The target was L-rhamnose mutarotase from Clostridia.

Target sequence: MERVAFRLKLRPGKKEEYKKMHDEIWPEMLAVLAEAKISNYTIWCSGDDLFGYYEVPDRNHSNRVLASSPVIARWNEVMANIYYPDIDPETGTVREMELMFKYNLTE

Starting minibinder sequence: MSKKELAEELKKTVEKSGDKDLADSYMKVIDLKAGQITPNKLMNIILYFKSLSPEEIKEELKEFKEKHKKILN

All structures and outcomes were computed, and none was measured by experiment.

## Trial 1: I57K

The starting design was the first incumbent. I57K replaced its Ile57, a helix 4 residue with no steady target contact. The mutation was predicted to be roughly neutral for binding and was not kept. Lys57 made no steady contact either, which probably explains the indifference.

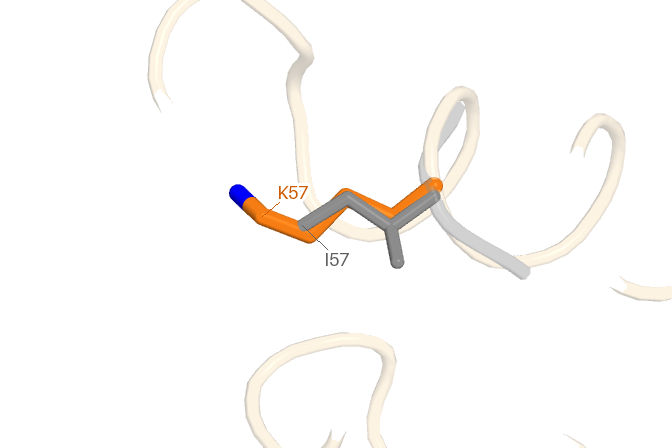
I57K, with the old side chain gray and the new one orange; target residues, blue in other close-ups, are too distant to appear. In every panel, a dashed line is a polar contact in that particular model; the discussion ignores those that don't recur across predictions.

## Trial 2: Y48L+S51Y+F64R

In helix 3, Tyr48 packed against target Ile87 and Pro89, while Ser51 grazed target Arg11, Tyr84 and Pro85. In helix 4, Phe64 lay against target Glu90. With Y48L+S51Y+F64R, predicted binding weakened sharply, and the incumbent stayed. The variant could not be placed reliably on the target. Losing two aromatic rings may have removed useful packing, but no mutation could be blamed individually.

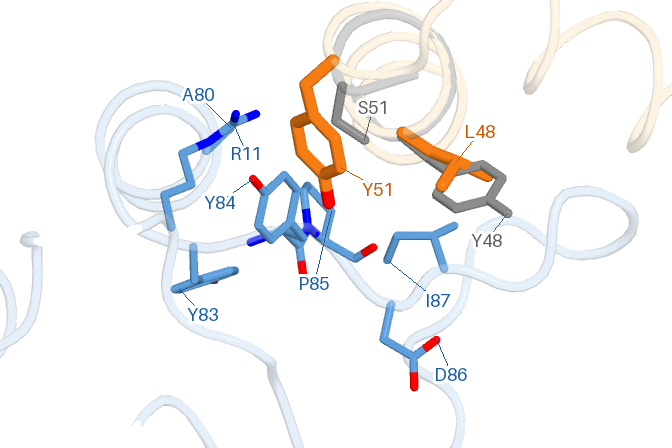
Y48L+S51Y laid onto the incumbent's pose, near target Arg11, Tyr84, Pro85 and Ile87.

## Trial 3: I45Y

I45Y changed helix 3's Ile45, which rested against Pro89 and Gly92 in a target loop. The variant was expected to bind far less tightly than the incumbent and was discarded. No dependable binding geometry emerged. A plausible reading is that the loop approached too closely to accommodate a tyrosine ring.

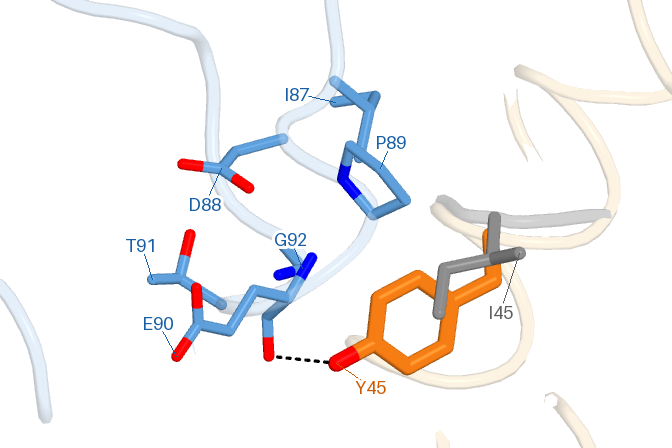
I45Y beside target residues Ile87 through Gly92.

## Trial 4: K33Y+T38V+F64W

The binder's Lys33, in helix 2, formed a salt bridge with target Glu90 and, like Phe64, packed against it. Its loop residue Thr38 brushed target Ala67. The binder carrying K33Y+T38V+F64W underperformed the incumbent in predicted binding and was dropped. Its placement was uncertain. Tyrosine cannot supply lysine's positive charge, so the missing salt bridge was one possible cause among the three changes.

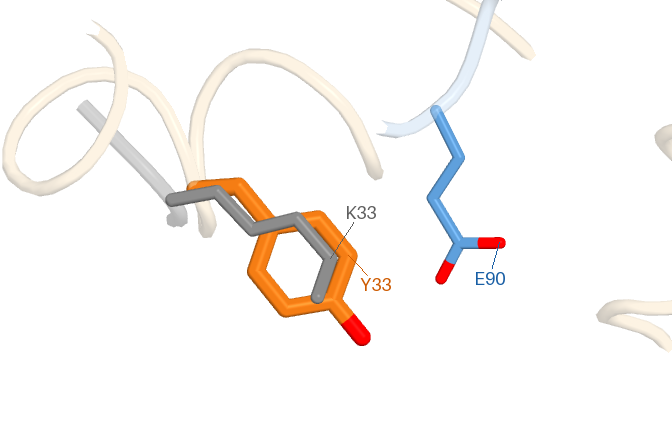
K33Y beside target Glu90.

## Trial 5: I30R

I30R replaced Ile30 of helix 2, which lightly touched target Pro89 and Glu90. The mutation was predicted to be detrimental to binding and was not adopted. Although arginine can pair with glutamate, no trustworthy complex was obtained to show such a pair or explain the decline.

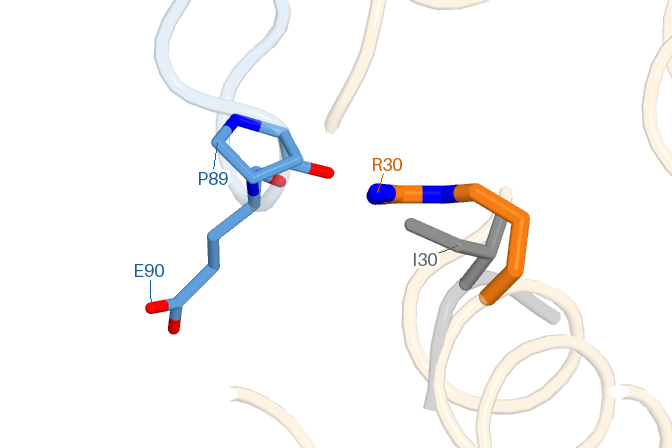
I30R laid onto the incumbent's pose, near target Pro89 and Glu90.

## Trial 6: F49Y

F49Y added a hydroxyl to Phe49, a helix 3 residue packed against target Pro89. With this mutation, modelled binding weakened, so Phe49 remained. Tyr49 still met the proline, and binder Asn44 gained packing against target Gly92, but binder Tyr26 and Glu60 both lost their packing against Pro89. The hydroxyl may have disturbed the fit of the neighbouring side chains around the proline.

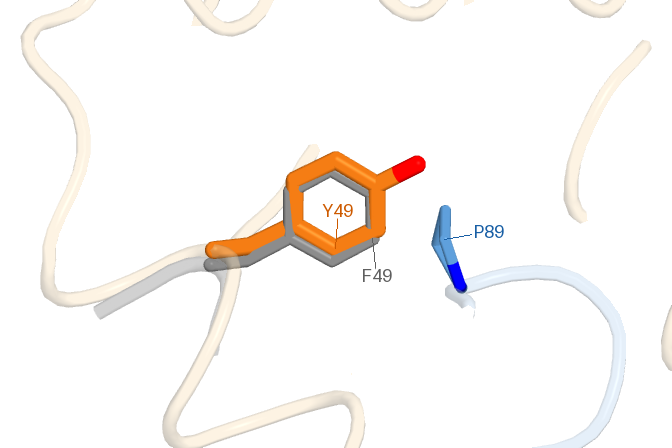
F49Y beside target Pro89.

## Trial 7: L47I+E60K+F64W

Leu47 of helix 3 lay against Asn76, Glu77 and Ala80 on a target helix. In helix 4, Glu60 touched target Pro89 and Phe64 touched target Glu90. The L47I+E60K+F64W variant was expected to bind much less tightly, and the incumbent stood. No reliable complex emerged, and the effects of altered branching, reversed charge and a larger ring could not be separated.

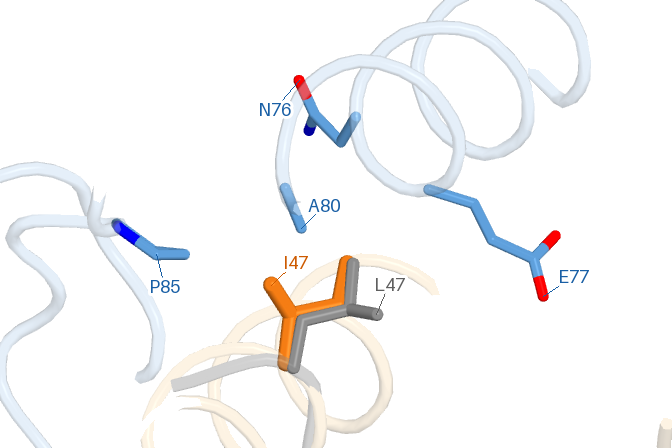
L47I laid onto the incumbent's pose, near target Asn76, Glu77, Ala80 and Pro85.

## Trial 8: K41E+N44G+L47K

These mutations all fell in helix 3. Lys41 packed against target Gly92 and Thr93, and Leu47 against the target helix. Asn44 touched target Ile87 and hydrogen-bonded to target Asn76 and the Gly92 backbone. The binder carrying K41E+N44G+L47K fell far below the incumbent in predicted binding and was set aside. Its position was unresolved. Glycine removes side-chain hydrogen bonds and tends to destabilize helices, making N44G a reasonable but unproven suspect.

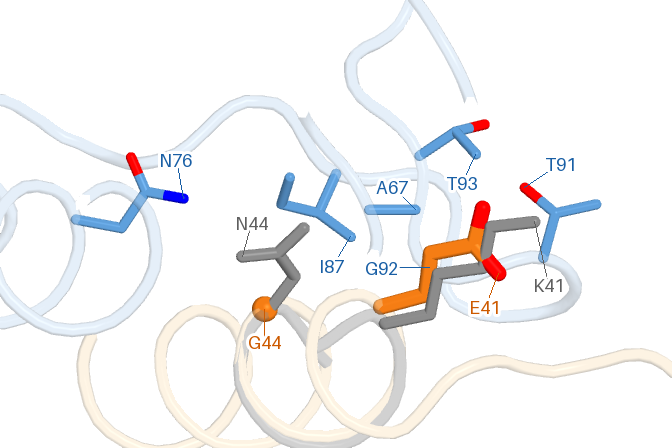
K41E+N44G laid onto the incumbent's pose, near target Asn76, Ile87, Gly92 and Thr93.

## Trial 9: E60K

E60K, now alone, reversed the charge of the helix 4 glutamate that lay against target Pro89. Predicted affinity dropped steeply, and Glu60 was retained. The variant had no dependable placement, but repulsion between lysine and the nearby target Arg95 was a plausible cause. This mutation could have sufficed for the loss in trial 7, although that did not clear its companions.

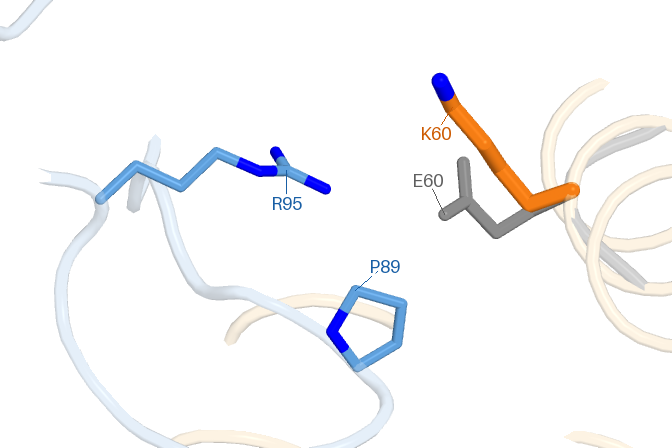
E60K laid onto the incumbent's pose, near target Pro89 and Arg95.

## Trial 10: K41Q+P54N+K62I

The binder's Lys41 touched target Gly92 and Thr93, whereas Pro54 and Lys62 in helix 4 had no steady target contact. K41Q+P54N+K62I was predicted to be highly beneficial for binding, and the variant became the incumbent.

Gln41 kept only the Gly92 contact, and Asn54 and Ile62 stayed off the interface. Elsewhere, binder Thr38 gained a hydrogen bond to the backbone of target Ala67, and binder Phe64 gained packing against target Pro89. The binder may have seated more snugly, but the credit belonged to the three mutations together.

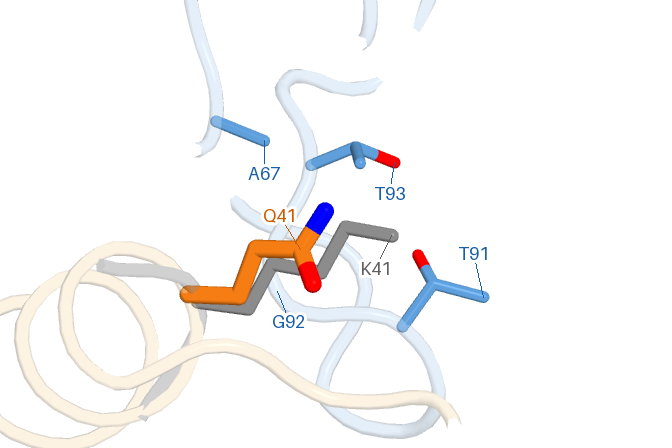
K41Q beside target Ala67, Thr91, Gly92 and Thr93.

## Trial 11: N40Q

N40Q lengthened Asn40 of helix 3, which packed against target Ala67 and hydrogen-bonded to the target backbone at Ala67 and Ser69. With N40Q, computed binding weakened greatly, and the incumbent stayed.

Gln40 made no steady contact. Binder Gln41 gained packing against target Thr93, but binder Thr38 and Asn44 lost their hydrogen bonds to target Ala67 and Asn76, respectively, and binder Leu47 parted from target Ala80. Hydrogen bonds to a backbone demand precise spacing, so one extra methylene probably misplaced the amide and unsettled its neighbours.

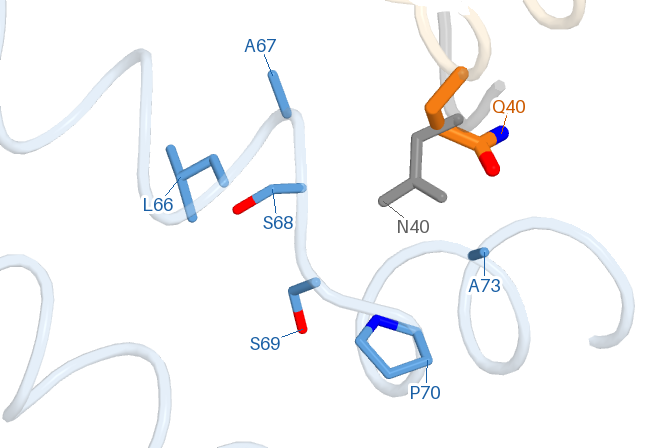
N40Q beside target Leu66 through Pro70 and Ala73.

## Trial 12: D31E

D31E lengthened Asp31, a helix 2 residue without steady target contact. The variant was expected to bind more tightly than the incumbent and replaced it. Glu31 also lacked steady contact, so the contacts did not explain the gain. Glutamate favors helices more than aspartate does and may have steadied the binder's fold.

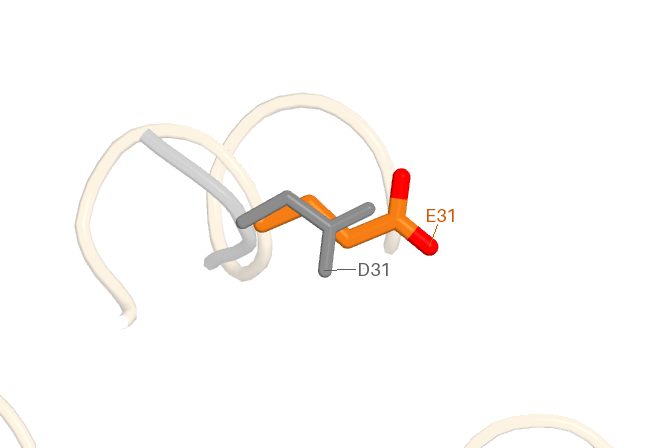
D31E, with no target residue near enough to be drawn.

## Trial 13: N40H+F49L+K67R

In the incumbent, Asn40 hydrogen-bonded to the target backbone at Leu66, Ala67 and Ser69 and packed against Ala67 and Ser68. Phe49 met target Pro89, and Lys67 of helix 4 formed a salt bridge with target Glu90. The binder carrying N40H+F49L+K67R greatly underperformed the incumbent in predicted binding and was discarded.

His40 retained only packing against Ala67, and Leu49 had no steady contact. Arg67 paired with target Asp88 and Glu90 but approached the like-charged target Arg95. Binder Gln41 gained contact with target Thr93, while Thr38 lost its hydrogen bond and both Asn44 and Leu47 lost their contacts with target Asn76. The resemblance to trial 11 suggested, without proving, that replacing Asn40 contributed.

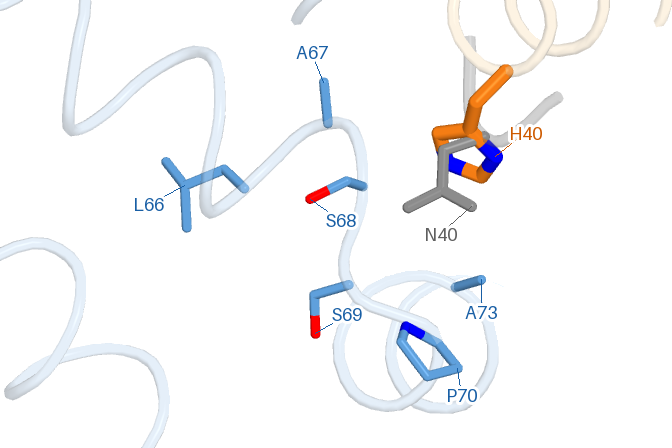
N40H beside target Leu66 through Pro70 and Ala73.

## Trial 14: E60M

E60M removed the charge from binder Glu60, which now formed a salt bridge with target Arg95 besides packing against Pro89. Predicted affinity fell, and the mutation was not kept. Met60 only grazed the proline, and binder His68 lost its packing against target Glu90. Alongside trial 9, this suggested that charge mattered here: a neutral side chain was costly, and a positive one, in an earlier incumbent, was costlier.

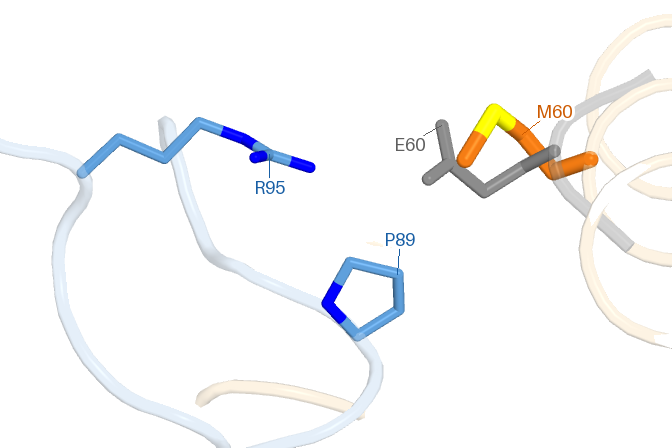
E60M beside target Pro89 and Arg95.

## Trial 15: K33L+L47K+F49Y

The binder's Lys33 paired with target Glu90, its Leu47 lay against target Asn76, Glu77 and Ala80, and its Phe49 met target Pro89. K33L+L47K+F49Y was predicted to be strongly detrimental to binding, and the incumbent stood. No convincing complex emerged. F49Y had been unfavorable alone, and removing a salt bridge while adding charge at a packing position may have compounded the loss.

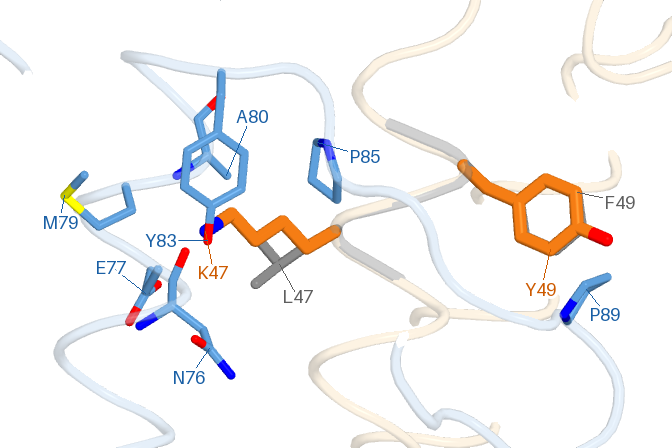
L47K+F49Y laid onto the incumbent's pose, near target Asn76, Glu77, Ala80 and Pro89.

## Trial 16: Y26E+I45T+L47K

Tyr26 of helix 2 packed against target Pro89 and hydrogen-bonded to its backbone. Binder Ile45 touched target Pro89 and Gly92, and Leu47 the target helix. With Y26E+I45T+L47K, modelled binding weakened severely, and the variant was dropped. Its binding geometry remained uncertain. Making three packing residues polar or charged probably removed much of the hydrophobic contact, though their separate shares were unknown.

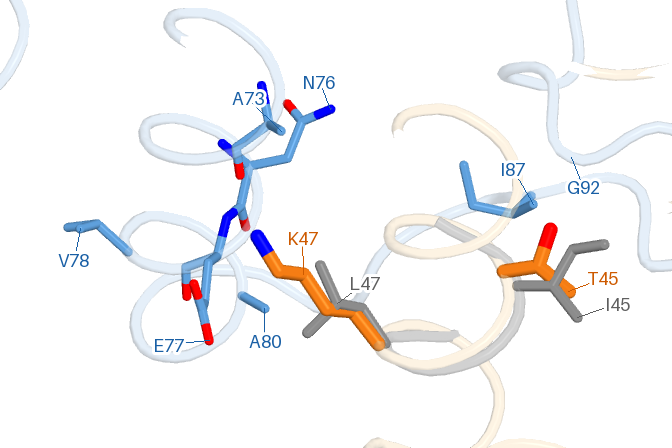
I45T+L47K laid onto the incumbent's pose, near target Asn76, Glu77, Ala80, Ile87 and Gly92.

## Trial 17: N40D+S51G+F64Y

The binder's Asn40 bonded to the target backbone at Leu66, Ala67 and Ser69. Its Ser51 skimmed target Arg11, Tyr84 and Pro85, and its Phe64 rested against target Glu90. The N40D+S51G+F64Y variant was expected to bind far less tightly than the incumbent and was not adopted. It could not be positioned reliably. Aspartate lacks asparagine's side-chain hydrogen-bond donor, and glycine may have loosened helix 3, but no mutation was isolated.

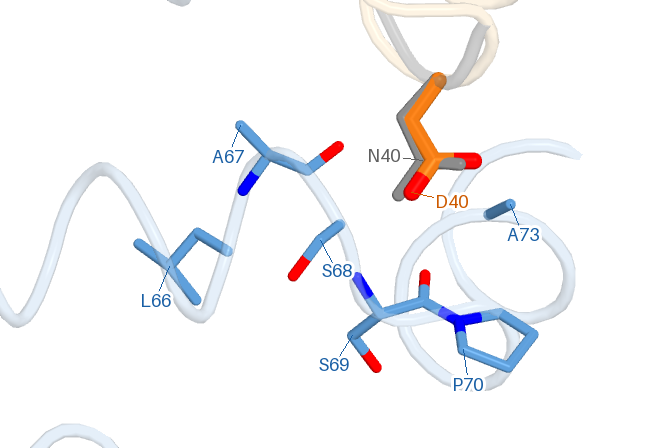
N40D laid onto the incumbent's pose, near target Leu66 through Pro70 and Ala73.

## The final design and what the predictions favored

The best design carried D31E+K41Q+P54N+K62I. It was predicted to bind far better than the starting design, with a confidently modelled interface.

Final sequence: MSKKELAEELKKTVEKSGDKDLADSYMKVIELKAGQITPNQLMNIILYFKSLSNEEIKEELIEFKEKHKKILN

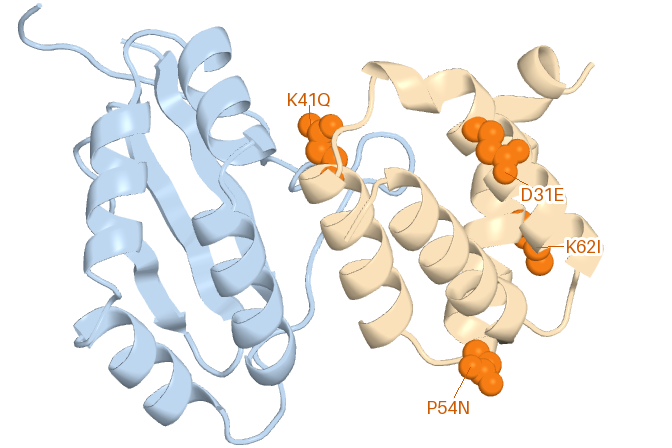
The final complex, with the target pale blue, the binder pale orange and the side chains that differ from the start as orange spheres.

The predictions favored a binder that surrounded the target loop from Ile87 to Gly92. Binder Tyr26, Ile45, Tyr48 and Phe49 supplied aromatic and aliphatic surfaces around target Pro89. Complementary charges bordered this cluster: binder Lys33 and Lys67 paired with target Glu90, which binder Phe64 and His68 also contacted, and an acidic residue at binder position 60 paired with target Arg95.

Along the target's helical surface, the favored design used short amides and a leucine. Binder Asn40, supported by Thr38, hydrogen-bonded to the target backbone around Ala67. Binder Asn44 linked target Asn76 to the loop, and Leu47 packed alongside, although these two were only ever mutated in combinations.

The predictions argued most directly against lengthening Asn40, placing tyrosine at binder position 45 or 49, and neutralizing or reversing Glu60. They favored leaving these central contacts intact, since the gains came from one combination that placed glutamine at position 41 with two changes off the interface, and from a conservative mutation at a position with no steady target contact.